# A nanobody against a cupin protein, substitution by substitution

Our starting design is a 126-residue nanobody, set with all three CDR loops against a cupin domain-containing protein from Aurantimonadaceae. Every structure and outcome we discuss is computed rather than measured, and real binding may differ.

Target: MKASLSDVLARLLKPSPDSEPADGAEAFAHGSMSLRGCLPKAGHPQTLDQDAIYLVATGHCELMQADDTTALKAGDAVFVRAGAEHRFETTSEDFSAWLVLWGPAGGEAPALPPSVFAAIDA

Starting nanobody: QVQLVESGGGLVQAGGSLRLSCAASGRLSKGSLVGWFRQAPGKEREIVGAILGIADATYYADSVRGRVTISRDYAQNTVYLQMNSLKPEDTAVYYCAARTERRRYLSVAPGEFDYWGQGTQVTVSS

Predicted starting complex, target first:
Amino acid sequence: MKASLSDVLARLLKPSPDSEPADGAEAFAHGSMSLRGCLPKAGHPQTLDQDAIYLVATGHCELMQADDTTALKAGDAVFVRAGAEHRFETTSEDFSAWLVLWGPAGGEAPALPPSVFAAIDA
Amino acid sequence: QVQLVESGGGLVQAGGSLRLSCAASGRLSKGSLVGWFRQAPGKEREIVGAILGIADATYYADSVRGRVTISRDYAQNTVYLQMNSLKPEDTAVYYCAARTERRRYLSVAPGEFDYWGQGTQVTVSS
């Protein structure tokens, strides 16, 4: 399966006033994984139900996540944990990104510490 | 503030081609949406197509799909509408329109455009 950013973003251009708003469109999906092309809006805190990666396709931005600010430009990737609040700031006029989501709602569980059963197997 | 001036309209025979130009006098960012609309006598204004500067994403109405191409020249601040295989039903006044602010919605409805040109007449004869 292949997606081009221009084709995905073109699907956001709706023909009528009764079109629902969208700042992203799904390119394709497989199982729990989906790939979206998106135009993230600056200044708006948001959360995602799944673990995700933003891959900056064009332009640049700053991503604020908790106490961290990360500068991103085309070619960069950033992981966002399910449920983590994040906000784009200082976005360039041409900023766009791919967004990959995967895994269960609420995200993958952290690695469990070694358990009694794991120690028995060893 | 943006002013839009269309040109390139005229009389053409069915099967012919025309290239319309929309020259802008203000800044059109890469986040701007530029659309071409048309209005035939007695009909409502309808979208022909639109181009978003991000990735040059384009939309075309079903009635013209495969027969028109929208392109943008950022250096000359101009958007073109190339129309091929023209039909008499393509006869209309063609308008250029722009939305310069990046918004949450990406709609090509006429009410979403803030700036409009005066229009250029295209007449396609049988």
């Amino acid at each position: 399966m292949k997606a081009s950013l221009s084709d995905v973003l073109a699907r956001l251009l709706k023909p009528s006033p009764d079109s629902e708003p969208a700042d992203g469109a799904e390119a394709f999906a497989h199982g729990s994984m989906s790939l979206r092309g998106c135009l993230p809006k600056a200044g708006h805190p948001q959360t995602l139900d799944q673990d995700a990666i933003y891959l900056v396709a064009t332009g640049h931005c700053e991503l604020m996540q908790a106490d961290d600010t990360t500068a991103l430009k085309a070619g960069d990737a950033v992981f966002v944990r399910a449920g983590a609040e994040h906000r784009f700031e200082t976005t360039s006029e041409d900023f766009s990104a791919w967004l990959v989501l995967w895994g269960p709602a609420g995200g993958e569980a952290p690695a469990l510490p070694p358990s009694v059963f794991a120690a028995i197997d060893a | 503030q943006v002013q839009l001036v269309e040109s390139g309209g005229g009389l053409v025979q069915a099967g012919g081609s025309l290239r319309l130009s929309c020259a802008a006098s203000g800044r059109l960012s890469k986040g701007s949406l530029v659309g071409w609309f048309r209005q035939a006598p007695g009909k409502e204004r309808e979208i022909v197509g639109a181009i978003l500067g991000i990735a040059d994403a384009t939309y075309y109405a079903d009635s013209v799909r495969g027969r028109v191409t929208i392109s943008r020249d950022y250096a000359q601040n101009t958007v073109y509408l190339q129309m091929n295989s023209l039909k008499p039903e393509d006869t209309a006044v063609y308008y250029c329109a722009a939305r310069t602010e990046r918004r949450r919605y990406l709609s090509v409805a006429p009410g979403e455009f803030d700036y409009w040109g005066q229009g250029t007449q295209v007449t396609v004869s049988s």

Numbering runs sequentially along each chain, not by an antibody scheme. CDR1 lies against the target's acidic E93 and D94. CDR2 covers the helix bearing target L5, S6, L9 and A10. CDR3 follows the target from L12 to P15, while its R102 hydrogen-bonds to the backbone of target P40 and F95.

Substitutions are always in the nanobody, and each trial builds on the best design so far, which we call the template.

## 1. R104A+V108I

Set against the template, R104A+V108I is predicted to bind better. Both positions are in CDR3. R104 only grazes the target, whereas A104 rests on target K41, perhaps helped by removing a positive charge near that lysine.

I108 keeps valine's packing on target L13 and P15 and adds K14, though the backbone hydrogen bond to K14 drops out of this model. The nanobody's R102 also gains a bond to the backbone of target E93. We cannot divide the credit, and both substitutions enter the template.

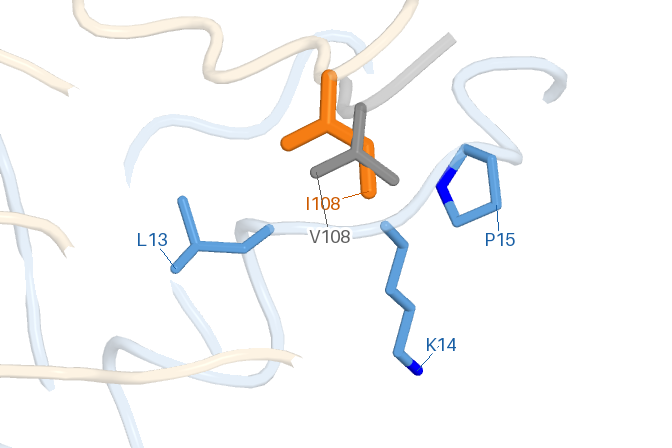
V108I beside target L13, K14 and P15, with the old side chain gray, the new one orange and target residues blue. Throughout, dashed lines are the polar contacts of just the one model drawn; some don't hold up in repeat predictions, and the text doesn't count them.

## 2. S29P

With S29P, the computed association is stronger than the template's. This CDR1 serine hydrogen-bonds to target E93 and packs against it; proline keeps only the packing. Its neighbor K30, however, gains a backbone hydrogen bond to E93 and a salt bridge with target D94, and S107 in CDR3 bonds to the backbone of target S16. Proline restricts the backbone and may hold CDR1 in a useful shape. We carry it forward.

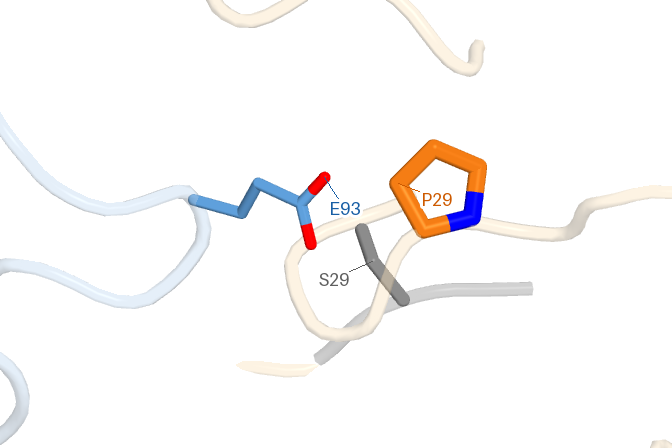
S29P next to target E93.

## 3. R27L

Relative to the template, R27L leaves the predicted association about the same. In CDR1, arginine forms a salt bridge with target E93, while leucine finds no lasting contact. The bridge seems dispensable, perhaps because water competes for those charges. The template stands.

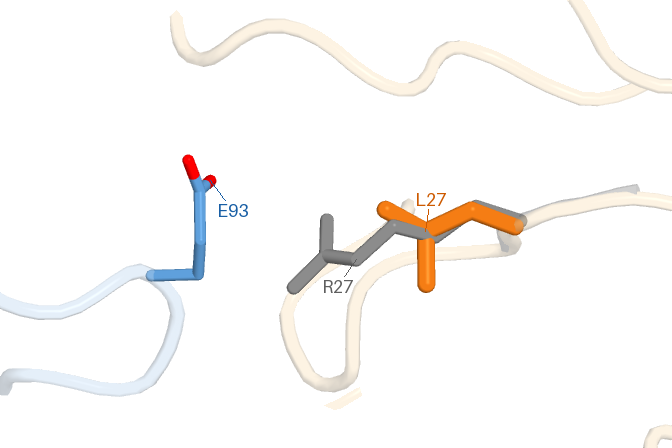
R27L with target E93.

## 4. L52Y+A57V

Where L52Y+A57V is made, predicted affinity falls sharply. Both are in CDR2: L52 just brushes target L39, and A57 sits against target S6, L9 and A10. The variant has no reliable modelled placement, so we have no new contacts to read. Either larger side chain might crowd the interface, and we keep neither.

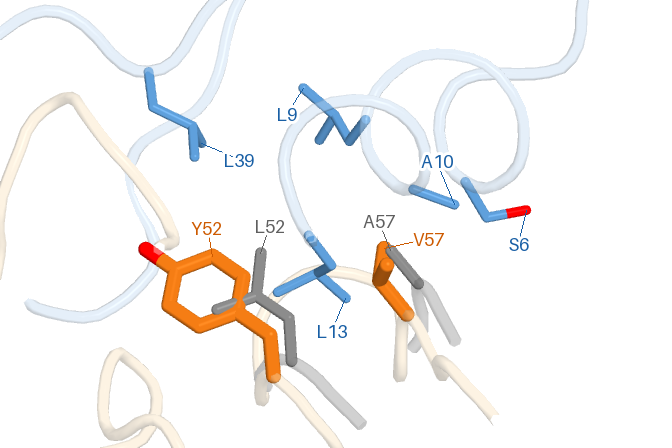
L52Y+A57V with target S6, L9, A10, L13 and L39.

## 5. L33R+R102Y

For L33R+R102Y, we'd expect far weaker binding than the template's. L33 in CDR1 lightly touches target L13, and R102 in CDR3 bonds to the backbone of target P40, E93 and F95. Again, the model cannot place the variant with confidence. Tyrosine is unlikely to reproduce arginine's bonding, and R33 would bring a charge near a hydrophobic residue. Either could be responsible, and both are dropped.

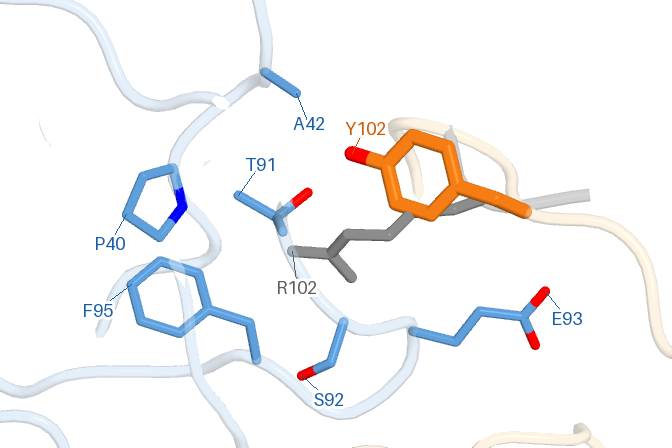
R102Y among target P40, E93 and F95.

## 6. L52A+A109T

Carrying L52A+A109T, the nanobody is predicted to bind much worse than the template. L52 in CDR2 has only marginal contact with target L39, and A109 in CDR3 packs on target P17. No dependable arrangement emerges for the variant. Shrinking and enlarging position 52 have now both accompanied large losses, but each time alongside another substitution, so the cause stays open. We keep the template.

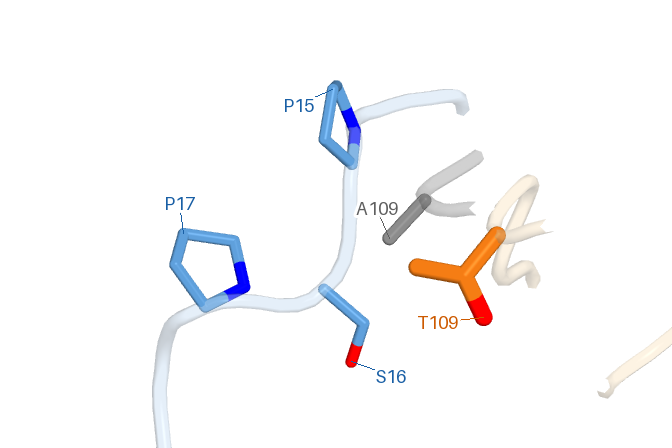
A109T near target P15, S16 and P17.

## 7. L106Y

Compared with the template, L106Y comes out ahead in predicted binding. In CDR3, leucine packs on target L12 and L13. Tyrosine stays against L13, and its backbone hydrogen-bonds to the backbone of target L12 and K14.

The nanobody's L33 and L52 also settle onto L13, and R102 onto target L39. In exchange, I54, S107 and A109 lose contacts with target L9, S16 and P17, respectively. The new hydrogen bonds belong to the main chain, so tyrosine may help by seating the loop. It joins the template.

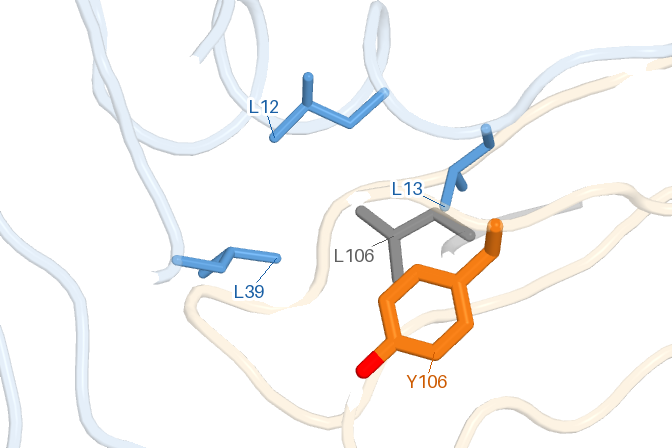
L106Y with target L12, L13 and L39.

## 8. Y106I

With Y106I, the modelled association is far weaker than the template's. Isoleucine packs on target L12, L13 and L39, but the backbone bonds to L12 and K14 disappear. The nanobody's L33 and L52 leave L13, and R102 stops packing on target F95, although I54 regains target L9. Hydrophobic contact alone seems insufficient; branching close to the main chain may hinder the pairing. Tyrosine stays.

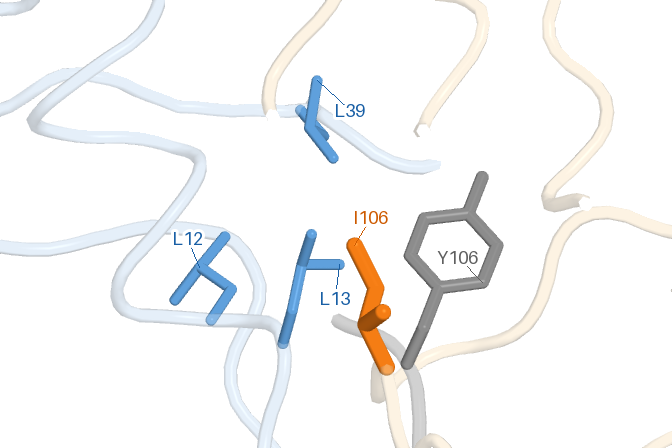
Y106I with target L12, L13 and L39.

## 9. K30H+A104R

Relative to the template, K30H+A104R greatly weakens the predicted association. In CDR1, the mostly uncharged histidine keeps lysine's backbone bond to target E93 and its packing on D94, but loses the salt bridge.

In CDR3, arginine trades alanine's contact with target K41 for packing on P21 and a backbone bond with A22. The nanobody's L33 and L52 also lose target L13, and R102 loses target L39, which Y106 now touches. The missing charge pair or a displaced CDR3 could be to blame. Neither substitution is kept.

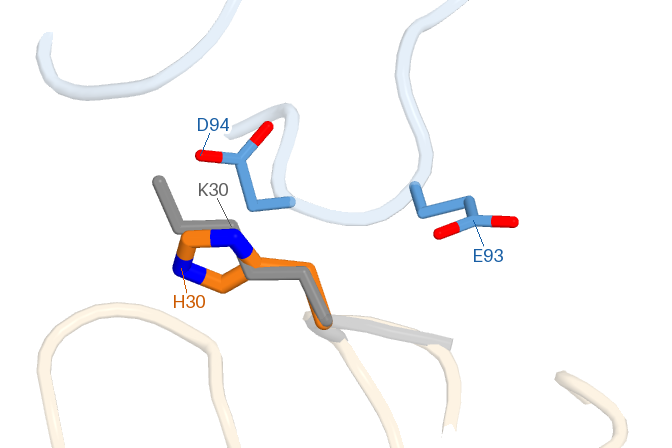
K30H beside target E93 and D94.

## 10. A50V+Y106F

Where A50V+Y106F is made, computed affinity slips. Position 50 in CDR2 only skims target L13 with either side chain. F106 packs on target L12, L13 and L39 and retains the backbone bond with K14, but loses the one with L12. The nanobody also loses K30's salt bridge, L33's contact with target L13 and A104's with target K41.

Tyrosine's hydroxyl may influence how the ring sits, but A50V prevents a clean comparison. The template is unchanged.

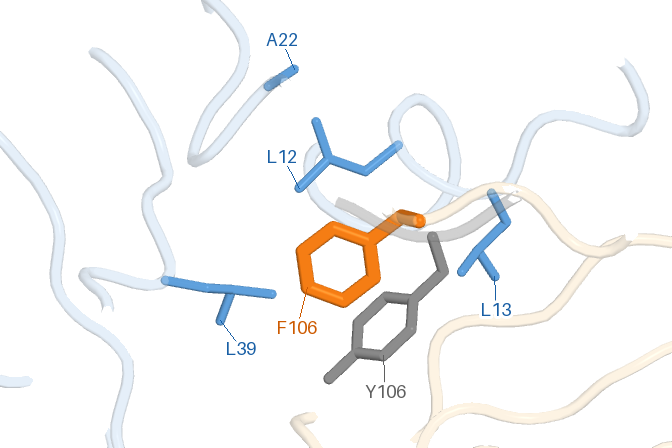
Y106F among target L12, L13, A22 and L39.

## 11. L33F+I108T

For L33F+I108T, we'd expect binding on par with the template's. In CDR1, phenylalanine packs on target L13 just as leucine does. In CDR3, the smaller, polar threonine gives up isoleucine's packing on target L13, K14 and P15, yet holds the backbone bond with K14. That bond may matter more than the side chain, or the substitutions may offset each other. Neither is adopted.

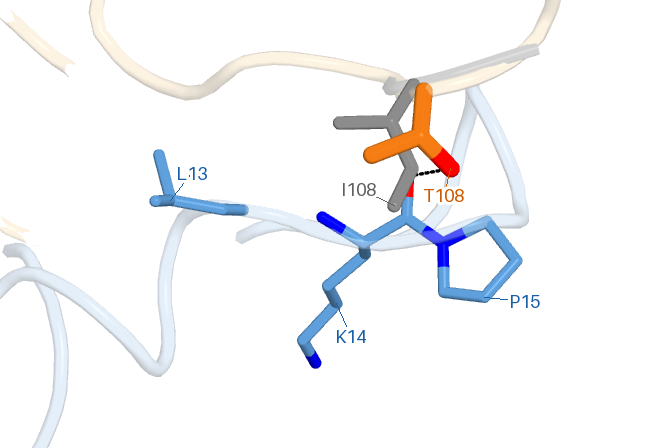
I108T beside target L13, K14 and P15.

## 12. K30R

Carrying K30R, the nanobody is predicted to bind like the template. Arginine preserves this CDR1 position's backbone bond to target E93, along with its packing and salt bridge on D94. Either positive side chain appears to suit this acidic patch, and we retain lysine.

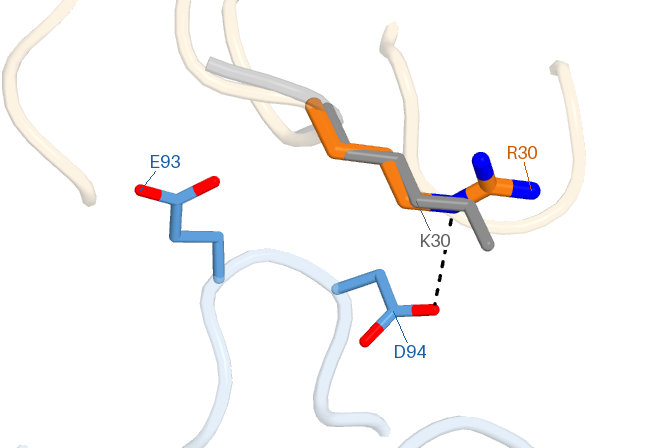
K30R beside target E93 and D94.

## 13. Y105P

Set against the template, Y105P is essentially indistinguishable in predicted binding. This CDR3 position exchanges packing on target L12 for P21. The nanobody's A104 shifts from target K41 to D23, and Y106 adds packing on target L12 and L39.

Notice that the nanobody's L33 and L52 leave target L13 here without a net cost, so that change alone is unlikely to explain the earlier losses. The template stands.

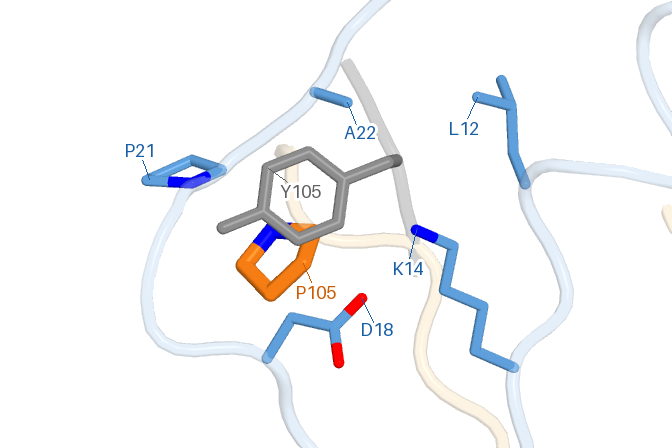
Y105P with target L12, K14 and P21.

## 14. R27L+S107Y

With R27L+S107Y, the modelled association is about as strong as the template's. L27 again forfeits the CDR1 salt bridge with target E93. In CDR3, S107 hardly meets target K14 and P17, whereas tyrosine lies across P15, S16 and P17. Since R27L alone is neutral, the extra aromatic contact apparently adds little. We take neither forward.

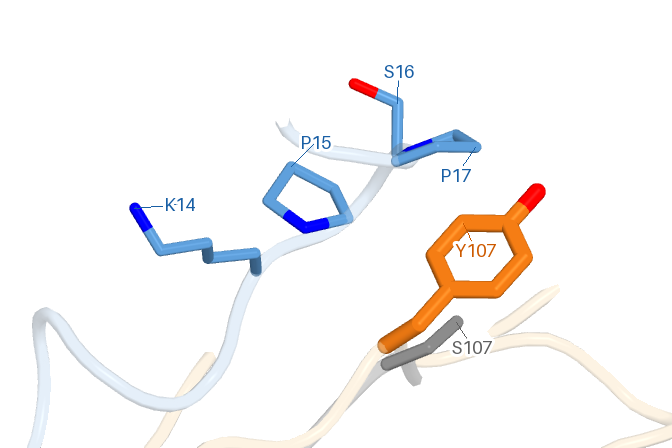
S107Y along target K14, P15, S16 and P17.

## 15. R102W

Relative to the template, R102W severely weakens the predicted association. In CDR3, arginine packs on target L39 and F95 and bonds to the backbone of P40 and F95. Tryptophan loses all of this and rests on target K41.

The nanobody's A104 loses K41, Y105 loses target L12, and Y106 loses its backbone bond with L12; new packing on target L39 and P17 does not compensate. Arginine's reach and hydrogen-bond donors seem hard to replace with a ring, which also fits trial 5. R102 stays.

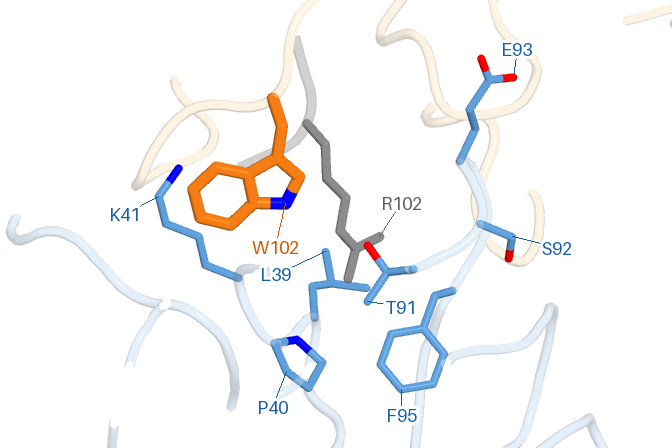
R102W among target L39, P40, K41 and F95.

## 16. D56Q

Where D56Q is made, predicted affinity declines. Both side chains at this CDR2 position make only glancing contact with target S6, so the contacts do not explain the result. We keep aspartate.

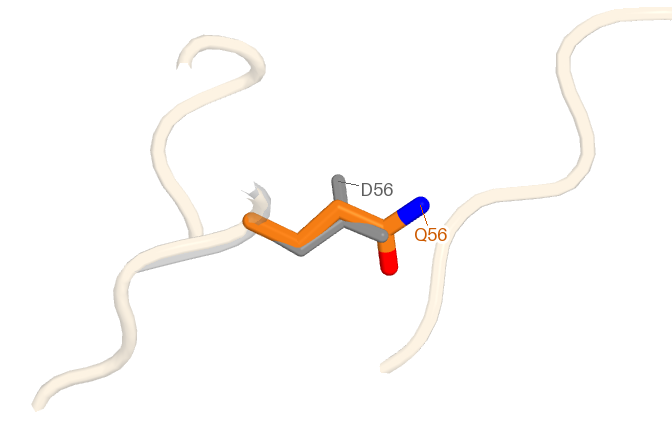
Close-up of D56Q, with no target residue near enough to be drawn.

## What this target wants

The best design is the template from trial 7, carrying S29P+R104A+L106Y+V108I, and it is predicted to bind far better than the start.

Final nanobody: QVQLVESGGGLVQAGGSLRLSCAASGRLPKGSLVGWFRQAPGKEREIVGAILGIADATYYADSVRGRVTISRDYAQNTVYLQMNSLKPEDTAVYYCAARTERRAYYSIAPGEFDYWGQGTQVTVSS

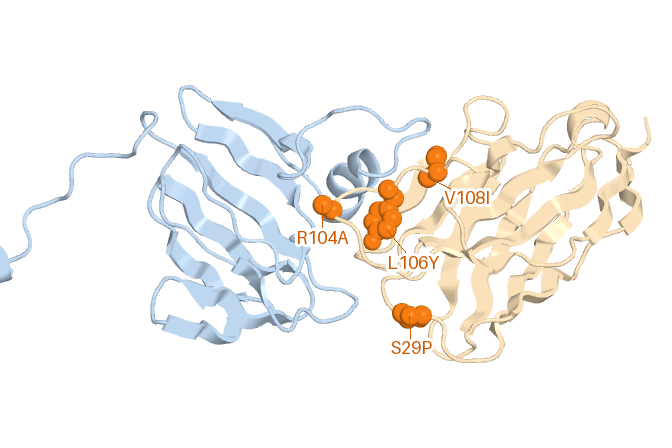
The whole final complex, with the target pale blue, the nanobody pale orange and side chains that differ from the start as orange spheres.

In CDR3, the predictions favor arginine at 102, bonding to the backbone of target P40 and F95, and tyrosine at 106, with its main chain paired to target L12 and K14. Alanine at 104 and isoleucine at 108 help as a pair, while 105 and 107 show some freedom.

In CDR1, they favor proline at 29 and accept lysine or arginine at 30, facing target E93 and D94. Hydrophobic side chains at 33 and 52 join Y59 around target L13. In CDR2, I54 meets target L39 and D94, and small A55 and A57 cover the helix, though none of these is tested alone.

The predictions argue against aromatic replacements for R102, isoleucine at 106 and glutamine at 56. On evidence from paired substitutions only, they also suggest caution in resizing 52, enlarging 57 or 109, and removing the charge at 30. Above all, they favor side chains that preserve bonding to the target's backbone over those that merely add bulk.